Scientist: The target is a type III secretion system chaperone from Sutterella sp.

Target sequence: MDFPTLVSDLGRRLGLSLNLEENGSCGVTFGDDEIGMELVDGRLFLISHLASSLGHETDCARLLNAAHMGLESGFANFGIDEAAGEFTLTRTLEGSMSQETFEKALVLFVRSVRYWKAWLTLPASEQSAQIEPFDLNFTMLRI

Starting nanobody: EVQLVESGGGVVQPGGSLRLSCVASRISNGLFSMAWYRQTPGNQRDWLATITSTGTTTYADSVKGRFTVSRDNAKNTVYLQMNSLRPEDTALYYCRDKIRNYWGQGTLVTVSS

Folding the sequences together gives this model.
């Protein structure tokens, strides 16, 4: 299935009218987590804003480490939206896929967003003491 | 498609107040996180404030205590209340939907003595 169909089918499963805007974008909220989607040249970009990056430069090294081989980031990229002064998580999906594969990728992305938002909002002393990394490959969530 | 329209700009004396509005139209799932920015000609675009869909707010240090962001989800509108305005606040003010990556065209605020 193509991404416009996967997105509209996701909307039906969630009880939403979810369709890409003319610029190829849409958004959906899962609890407190806002997830953006943008279709560019056949690739669907997932994006979420995690937390303020202002005054949190010491977190950058940990996030780079977490992104190594995608192992702690859910195969997503960390970044900084400099215009917003915020850390972001992004993931690119490409190629045709089943609805099941699409939803599994989205579930993993949302779990990664929730984990790193929580980590980034901990006091610095608790961040340094936190040793349990996010498990990327063996957890499935229903939506 | 989403369209964002700012309003409420104008000319005000130092120490004055203005309230900016950003109205979103043709949105399918309500408002997401919205942010306010300002820009002077030929210079940086400065982030000022963000309000999340649940109402959590954050502010740049330069406007903390003077500016307040709020939202009215029933009207698909975000507000920026600007108090104690200074000549340095003179700029074009924009709102942004960070999730769908829409920007408004801006509203001009001029603070002059």
């Amino acid at each position: 299935m193509d991404f416009p169909t996967l997105v509209s089918d996701l909307g039906r499963r969630l009880g939403l009218s979810l369709n890409l805007e003319e610029n190829g974008s849409c958004g959906v909220t899962f609890g407190d987590d806002e997830i953006g989607m943008e279709l560019v040249d056949g690739r669907l970009f997932l994006i979420s804003h995690l937390a303020s990056s202002l005054g949190h430069e010491t977190d950058c090294a940990r996030l780079l480490n977490a992104a190594h081989m995608g192992l702690e980031s859910g195969f997503a990229n960390f970044g900084i939206d400099e215009a917003a002064g915020e850390f972001t998580l992004t993931r690119t999906l490409e190629g045709s896929m089943s609805q099941e594969t699409f939803e599994k990728a989205l579930v993993l992305f949302v779990r990664s967003v929730r984990y790193w938002k929580a980590w980034l909002t901990l006091p610095a002393s608790e961040q340094s003491a936190q040793i349990e990394p996010f498990d990327l490959n063996f957890t499935m969530l229903r939506i | 498609e989403v369209q964002l329209v700012e309003s409420g700009g104008g000319v005000v004396q130092p120490g004055g107040s203005l309230r900016l509005s950003c109205v979103a139209s043709r949105i399918s799932n309500g408002l997401f996180s919205m942010a306010w920015y300002r820009q002077t000609p030929g210079n940086q675009r400065d982030w000022l404030a963000t309000i999340t869909s649940t109402g959590t707010t954050t502010y740049a240090d330069s406007v903390k205590g003077r500016f307040t962001v709020s939202r009215d989800n029933a009207k698909n509108t975000v507000y920026l209340q600007m108090n104690s305005l200074r000549p340095e606040d003179t700029a074009l003010y924009y709102c942004r939907d960070k999730i769908r990556n829409y920007w408004g065209q801006g509203t001009l605020v001029t603070v002059s003595s």

Every structure and binding outcome here is a computational prediction, not a measurement.

With each chain numbered sequentially, what does the nanobody replacement F32H do?

Colleague: Phe32, in CDR1, rests against the target's strand residues Gly27, Val28 and Glu34. The mutant scores below the starting design. It has no reliable placement on the target, so its contacts are unknown, but histidine may be too polar for this patch.

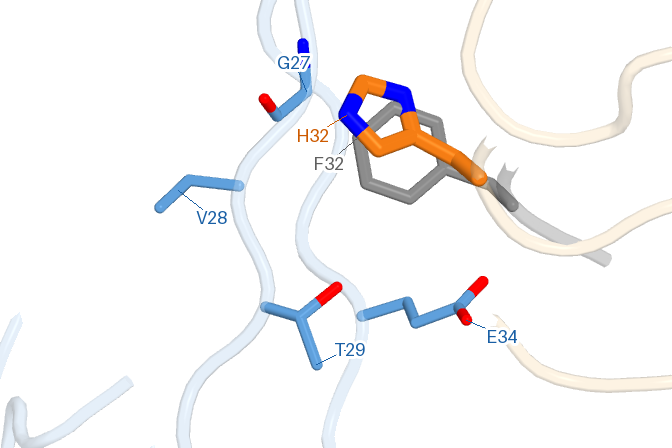
F32H is shown with the old side chain in gray, the new one in orange, and target Gly27, Val28, Thr29 and Glu34 in blue. These views use one predicted model apiece and draw its polar contacts as dashes; some don't hold up in repeat predictions, and the text doesn't count them.

Scientist: What about R100Y, in CDR3?

Colleague: Arg100 forms a salt bridge with target Glu21, touches Cys26 and hydrogen-bonds through its backbone to Asn23. Predicted affinity is far lower with tyrosine, and no trustworthy complex emerges. Losing a positive charge beside an acidic residue is a plausible cause.

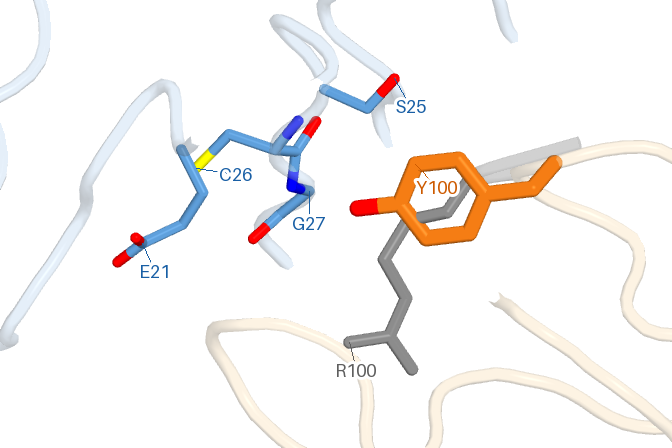
R100Y is shown beside target Glu21, Ser25, Cys26 and Gly27.

Scientist: And changing both positions, with F32N+R100T?

Colleague: That replaces the ring lying on target Gly27 and Val28 and the arginine paired with Glu21. The mutant underperforms badly in silico, with no dependable binding mode. Short polar side chains probably supply neither the packing nor the charge, though the two effects can't be separated.

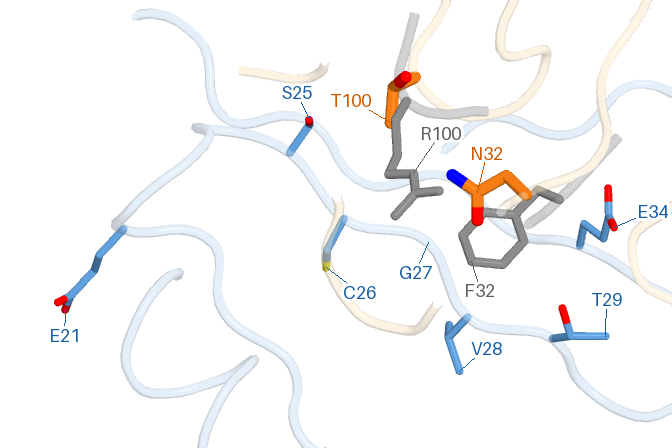
F32N+R100T appears with target Glu21, Cys26, Gly27, Val28 and Glu34.

Scientist: How does S53I+K98T fare?

Colleague: Ser53, in CDR2, hydrogen-bonds to target Glu34 through both backbone and side chain. Lys98, in CDR3, lies against target His49 and pairs with Glu86. This mutant scores far below the parent sequence, still the starting design. Its placement is uncertain, but removing two partners of acidic side chains could explain the drop.

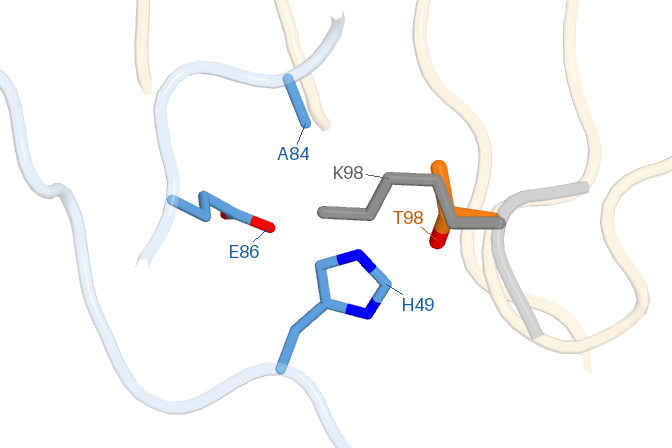
K98T is overlaid on the parent's pose near target His49, Ala84 and Glu86.

Scientist: What happens with R26F+R96H?

Colleague: Arg26, in CDR1, only grazes target Glu21, whereas Arg96, in CDR3, makes a salt bridge with Asp81. Together the replacements are predicted to diminish binding sharply, leaving no credible docked arrangement. I suspect the Asp81 pairing, since histidine is shorter and mostly neutral, but neither change is isolated.

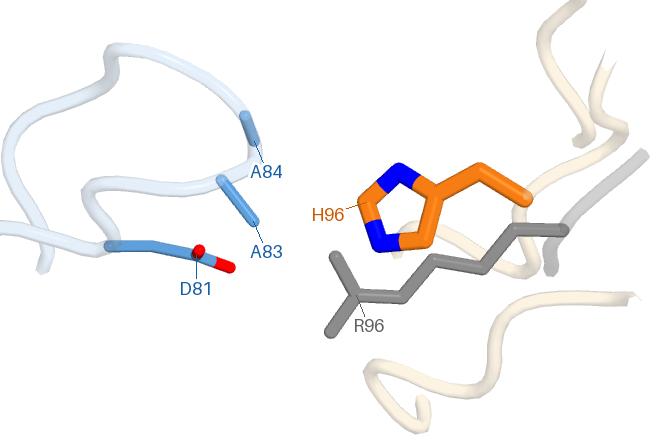
R96H is drawn with target Asp81, Ala83 and Ala84.

Scientist: And S28Y+R96K+I99R+Y102T?

Colleague: In the parent sequence, Ser28 brushes target Glu21, Arg96 pairs with Asp81, Ile99 leans on Glu34, and Tyr102 touches and hydrogen-bonds to Asn23. Predicted affinity is much lower. No new contacts can be trusted and the cause stays open, although adding positive charge near acidic residues is evidently not enough here.

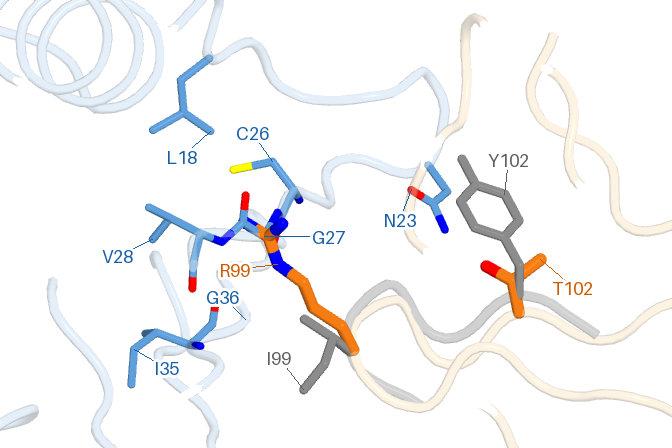
I99R+Y102T is overlaid on the parent's pose near target Asn23, Cys26, Ile35 and Gly36.

Scientist: What does S53F do alone?

Colleague: Ser53 offers its hydroxyl to target Glu34, and the phenylalanine mutant scores below the parent sequence. The complex is poorly defined. A phenyl ring can't donate that hydrogen bond and may crowd the site.

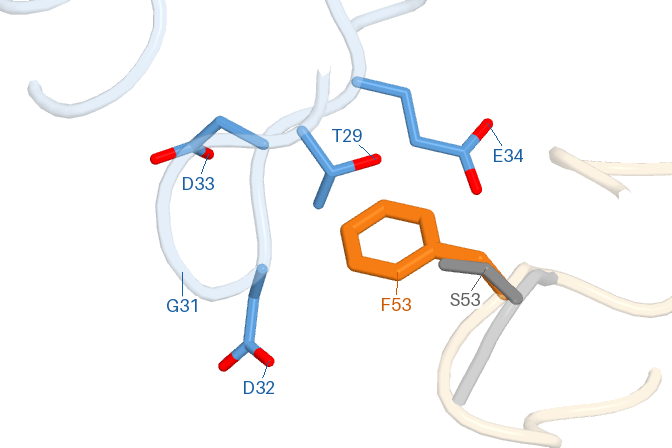
S53F is overlaid on the parent's pose near target Thr29, Gly31, Asp32 and Glu34.

Scientist: How about F32L+S53H+T54R+K98L?

Colleague: Phe32 covers target Gly27, Val28 and Glu34, Ser53 bonds to Glu34, Thr54 hardly reaches Asp32, and Lys98 meets His49 and Glu86. This mutant outperforms the starting design in silico and becomes the parent sequence.

Leu32 still touches target Gly27 and Glu34. His53 keeps the hydrogen bonds to Glu34, adds one to the Gly31 backbone, and nestles against Thr29, Asp32 and Glu34. Arg54 forms a salt bridge with target Asp32. Leu98 bonds through its backbone to target His49 but gives up the Glu86 pairing. The added CDR2 contacts may outweigh that loss, though no single replacement can take the credit.

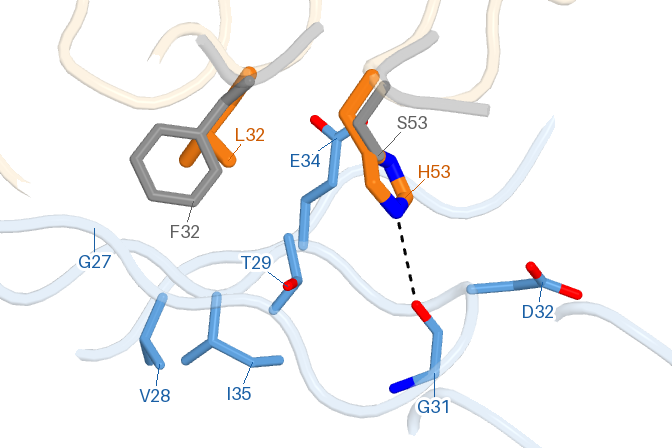
F32L+S53H appears with target Gly27, Thr29, Gly31, Asp32 and Glu34.

Scientist: From that parent, what does S28T+N29D+S33T+H53I do?

Colleague: All four original residues make hydrogen bonds: Ser28 now to target Glu21, Asn29 to the Gly27 backbone, and Ser33 and His53 to Glu34, with His53 also reaching Gly31. The mutant scores far below its parent and can't be placed with confidence. Aspartate and isoleucine lack side-chain donors, and the threonine methyls may disturb the geometry, so the polar network probably suffers.

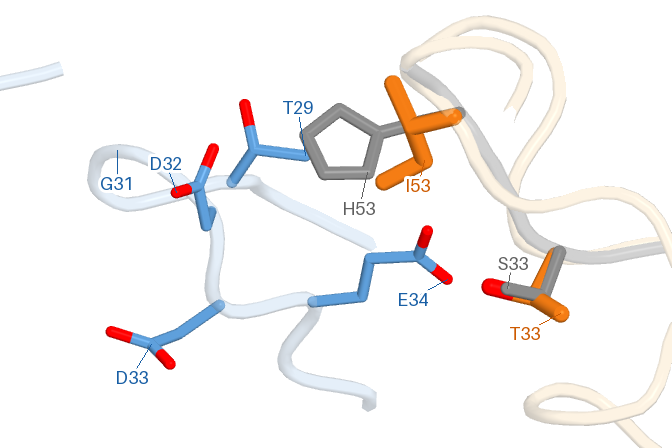
S33T+H53I is overlaid on the parent's pose near target Thr29, Gly31, Asp32 and Glu34.

Scientist: And R26M+I27G+S28R+L32W, all within CDR1?

Colleague: Arg26 and Ile27 only skim target Glu21, Ser28 hydrogen-bonds to it, and Leu32 sits on Gly27 and Glu34. The set is predicted to diminish binding greatly. Without a reliable complex, I can only suggest that tryptophan and arginine are too bulky there, or that glycine loosens the loop.

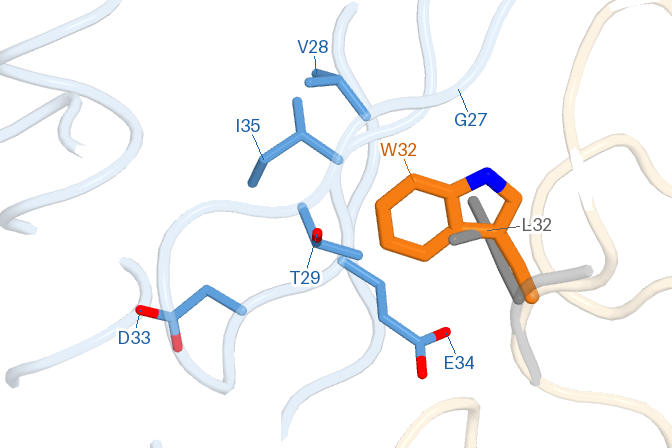
L32W is overlaid on the parent's pose near target Gly27, Val28, Thr29 and Glu34.

Scientist: What comes of T52Y+H53Y+R96Y+Y102N?

Colleague: Thr52 has marginal contact with target Glu34, His53 bonds to Gly31 and Glu34, Arg96 pairs with Asp81, and Tyr102 engages Asn23. In silico, the mutant underperforms by a wide margin, and its position is unresolved. Adjacent tyrosines may overfill the space by Glu34, while a tyrosine at nanobody position 96 can't make a salt bridge.

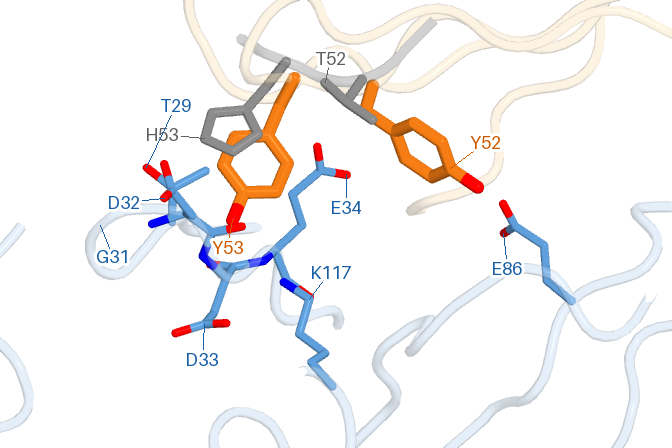
T52Y+H53Y is overlaid on the parent's pose near target Thr29, Asp32, Glu34 and Glu86.

Scientist: What about the reversion L98K?

Colleague: Leu98 engages target His49 through a backbone hydrogen bond. Lysine is predicted to boost binding, so this mutant becomes the parent sequence. Lys98 keeps that bond, lies along target His49 and Ala84, and restores the salt bridge with Glu86. Its long, positively tipped side chain seems to provide both packing and charge, suggesting that the earlier gain came despite K98L. Elsewhere, nanobody Ser28 gains hydrogen bonds to the backbone of target Ser17 and Asn19, while Tyr102 lets go of target Asn23.

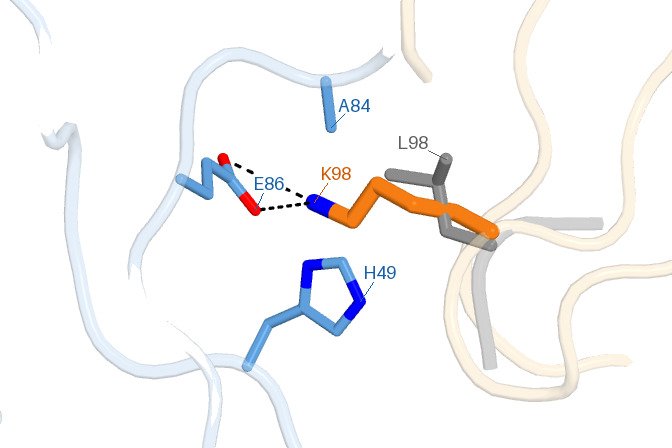
L98K is shown with target His49, Ala84 and Glu86.

Scientist: How does S28T+L32H+R54T+I99L compare?

Colleague: Ser28 makes those new bonds, and Leu32 touches target Gly27 and Glu34. Arg54 holds target Gly31 and Asp32, while Ile99 fits against Glu34, Ile47 and His49. Predicted affinity is far lower, with no convincing bound arrangement. Lost charge and hydrophobic packing could be responsible, but the two conservative replacements might also contribute.

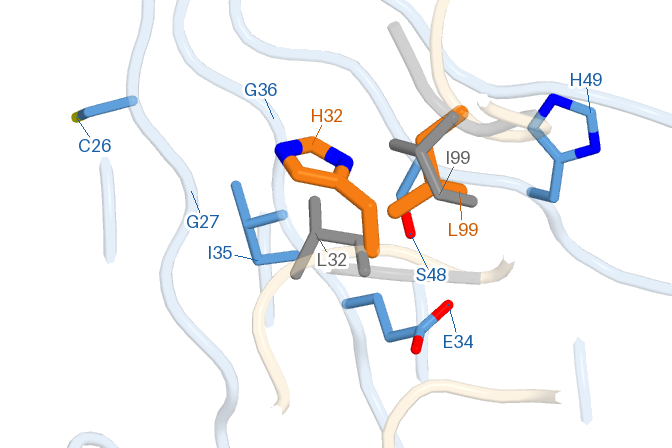
L32H+I99L is overlaid on the parent's pose near target Gly27, Glu34, Gly36 and His49.

Scientist: And just L32H+R54T?

Colleague: Again, Leu32 rests on target Gly27 and Glu34, and Arg54 bonds to the Gly31 backbone and pairs with Asp32. This mutant also scores far below the parent sequence, so these two replacements suffice for a large loss. Its contacts are uncertain, but the result fits a preference for a nonpolar residue at nanobody position 32 and possibly a positive one at 54.

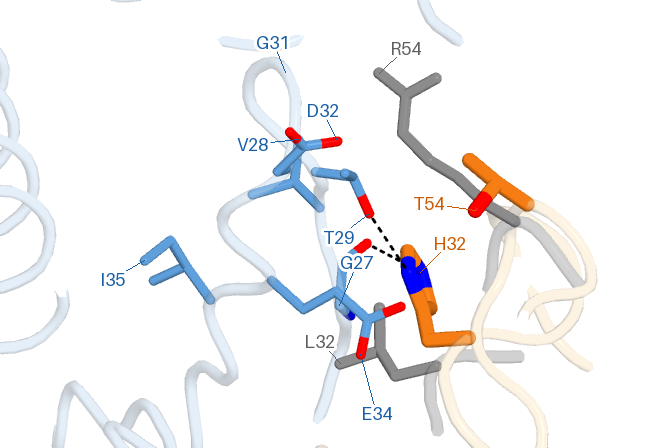
L32H+R54T is drawn beside target Gly27, Gly31, Asp32 and Glu34.

Scientist: What does G30Q+H53S give?

Colleague: Gly30 has no lasting contact with the target, while His53 engages its Thr29, Gly31, Asp32 and Glu34. Predicted affinity is higher, and both replacements enter the parent sequence.

Gln30 lies across target Gly27 and Val28 and hydrogen-bonds to both the backbone and side chain of Thr29. Ser53 keeps the Glu34 bonds and also bonds to Thr29. Nanobody Arg100 gains a hydrogen bond to target Ser25, while Ser28 loses its bond to Ser17. Glutamine probably helps by reaching a strand that glycine couldn't, although its effect isn't separated from the serine's.

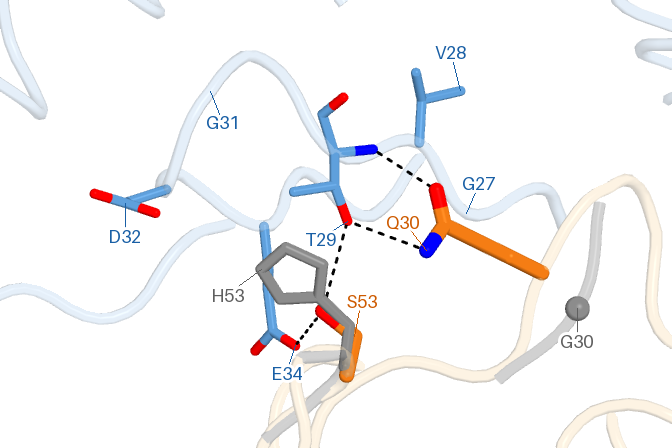
G30Q+H53S appears with target Gly27, Val28, Thr29 and Glu34.

Scientist: And Q30G+L32F?

Colleague: Gln30 spans target Gly27 to Thr29, and Leu32 touches Gly27 and Glu34. The mutant underperforms heavily in silico, so the parent sequence stays. Gly30 makes no persistent contact, Phe32 regains target Val28, and the nanobody shifts. Its Glu1 loses a backbone bond to target Asn23 and approaches the like-charged Glu22. Its Ser28 trades target Asn19 for Glu21, and Arg26 leaves Asn23 as Tyr102 bonds there again. Losing the glutamine's hydrogen bonds may drive this, though the larger ring could contribute.

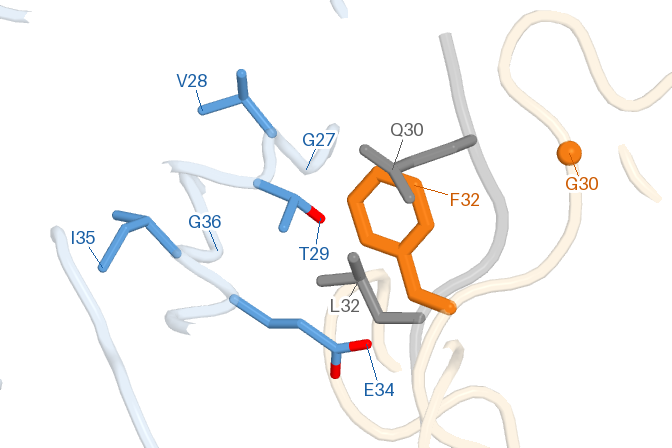
Q30G+L32F is shown with target Gly27, Val28, Thr29 and Glu34.

Scientist: Which design comes out best overall?

Colleague: The one carrying G30Q+F32L+T54R relative to the start, with Ser53 and Lys98 restored. It scores far above the starting nanobody, and its interface is predicted with confidence.

Its sequence is: EVQLVESGGGVVQPGGSLRLSCVASRISNQLLSMAWYRQTPGNQRDWLATITSRGTTTYADSVKGRFTVSRDNAKNTVYLQMNSLRPEDTALYYCRDKIRNYWGQGTLVTVSS

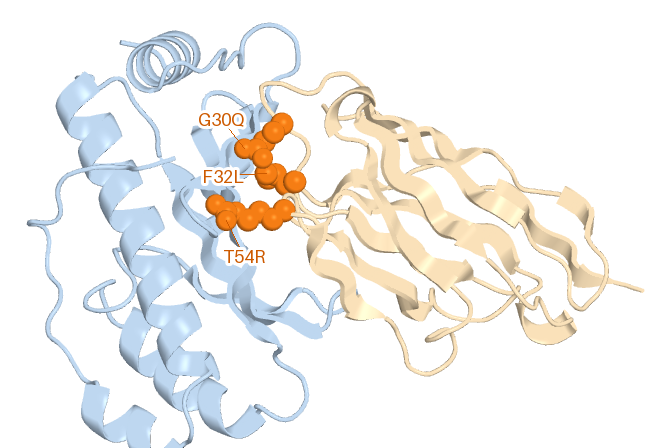
The whole final complex shows the target in pale blue and the nanobody in pale orange, with side chains that differ from the start as orange spheres.

Scientist: So what does this target want from a binder?

Colleague: The predictions favor hydrogen bonding along the target's Gly27 to Thr29 strand and around its Glu34. The nanobody's Ser28, Asn29 and Gln30 serve the strand, while Ser33 and Ser53 serve Glu34, with histidine also accommodated at 53.

They also favor long, positive side chains facing the target's acids: nanobody Arg54 at Asp32, Arg96 at Asp81 and Lys98 at Glu86. Of these, only the lysine is supported by a single replacement. Arginine is also preferred to tyrosine at nanobody position 100, where it ends up against target Ser25, Gly36 and Glu38. Moderately sized hydrophobic residues supply packing, with nanobody Leu32 on target Gly27 and Glu34, and Ile99 on Ile47 and His49. Framework Tyr37 and Trp103 rest on target Ala83.

The predictions argue against polar residues at nanobody position 32, bulky hydrophobic ones at 53, and removing those positive charges. Tryptophan at 32 and glycine at 30 also look unfavorable, though that evidence comes only from combined replacements.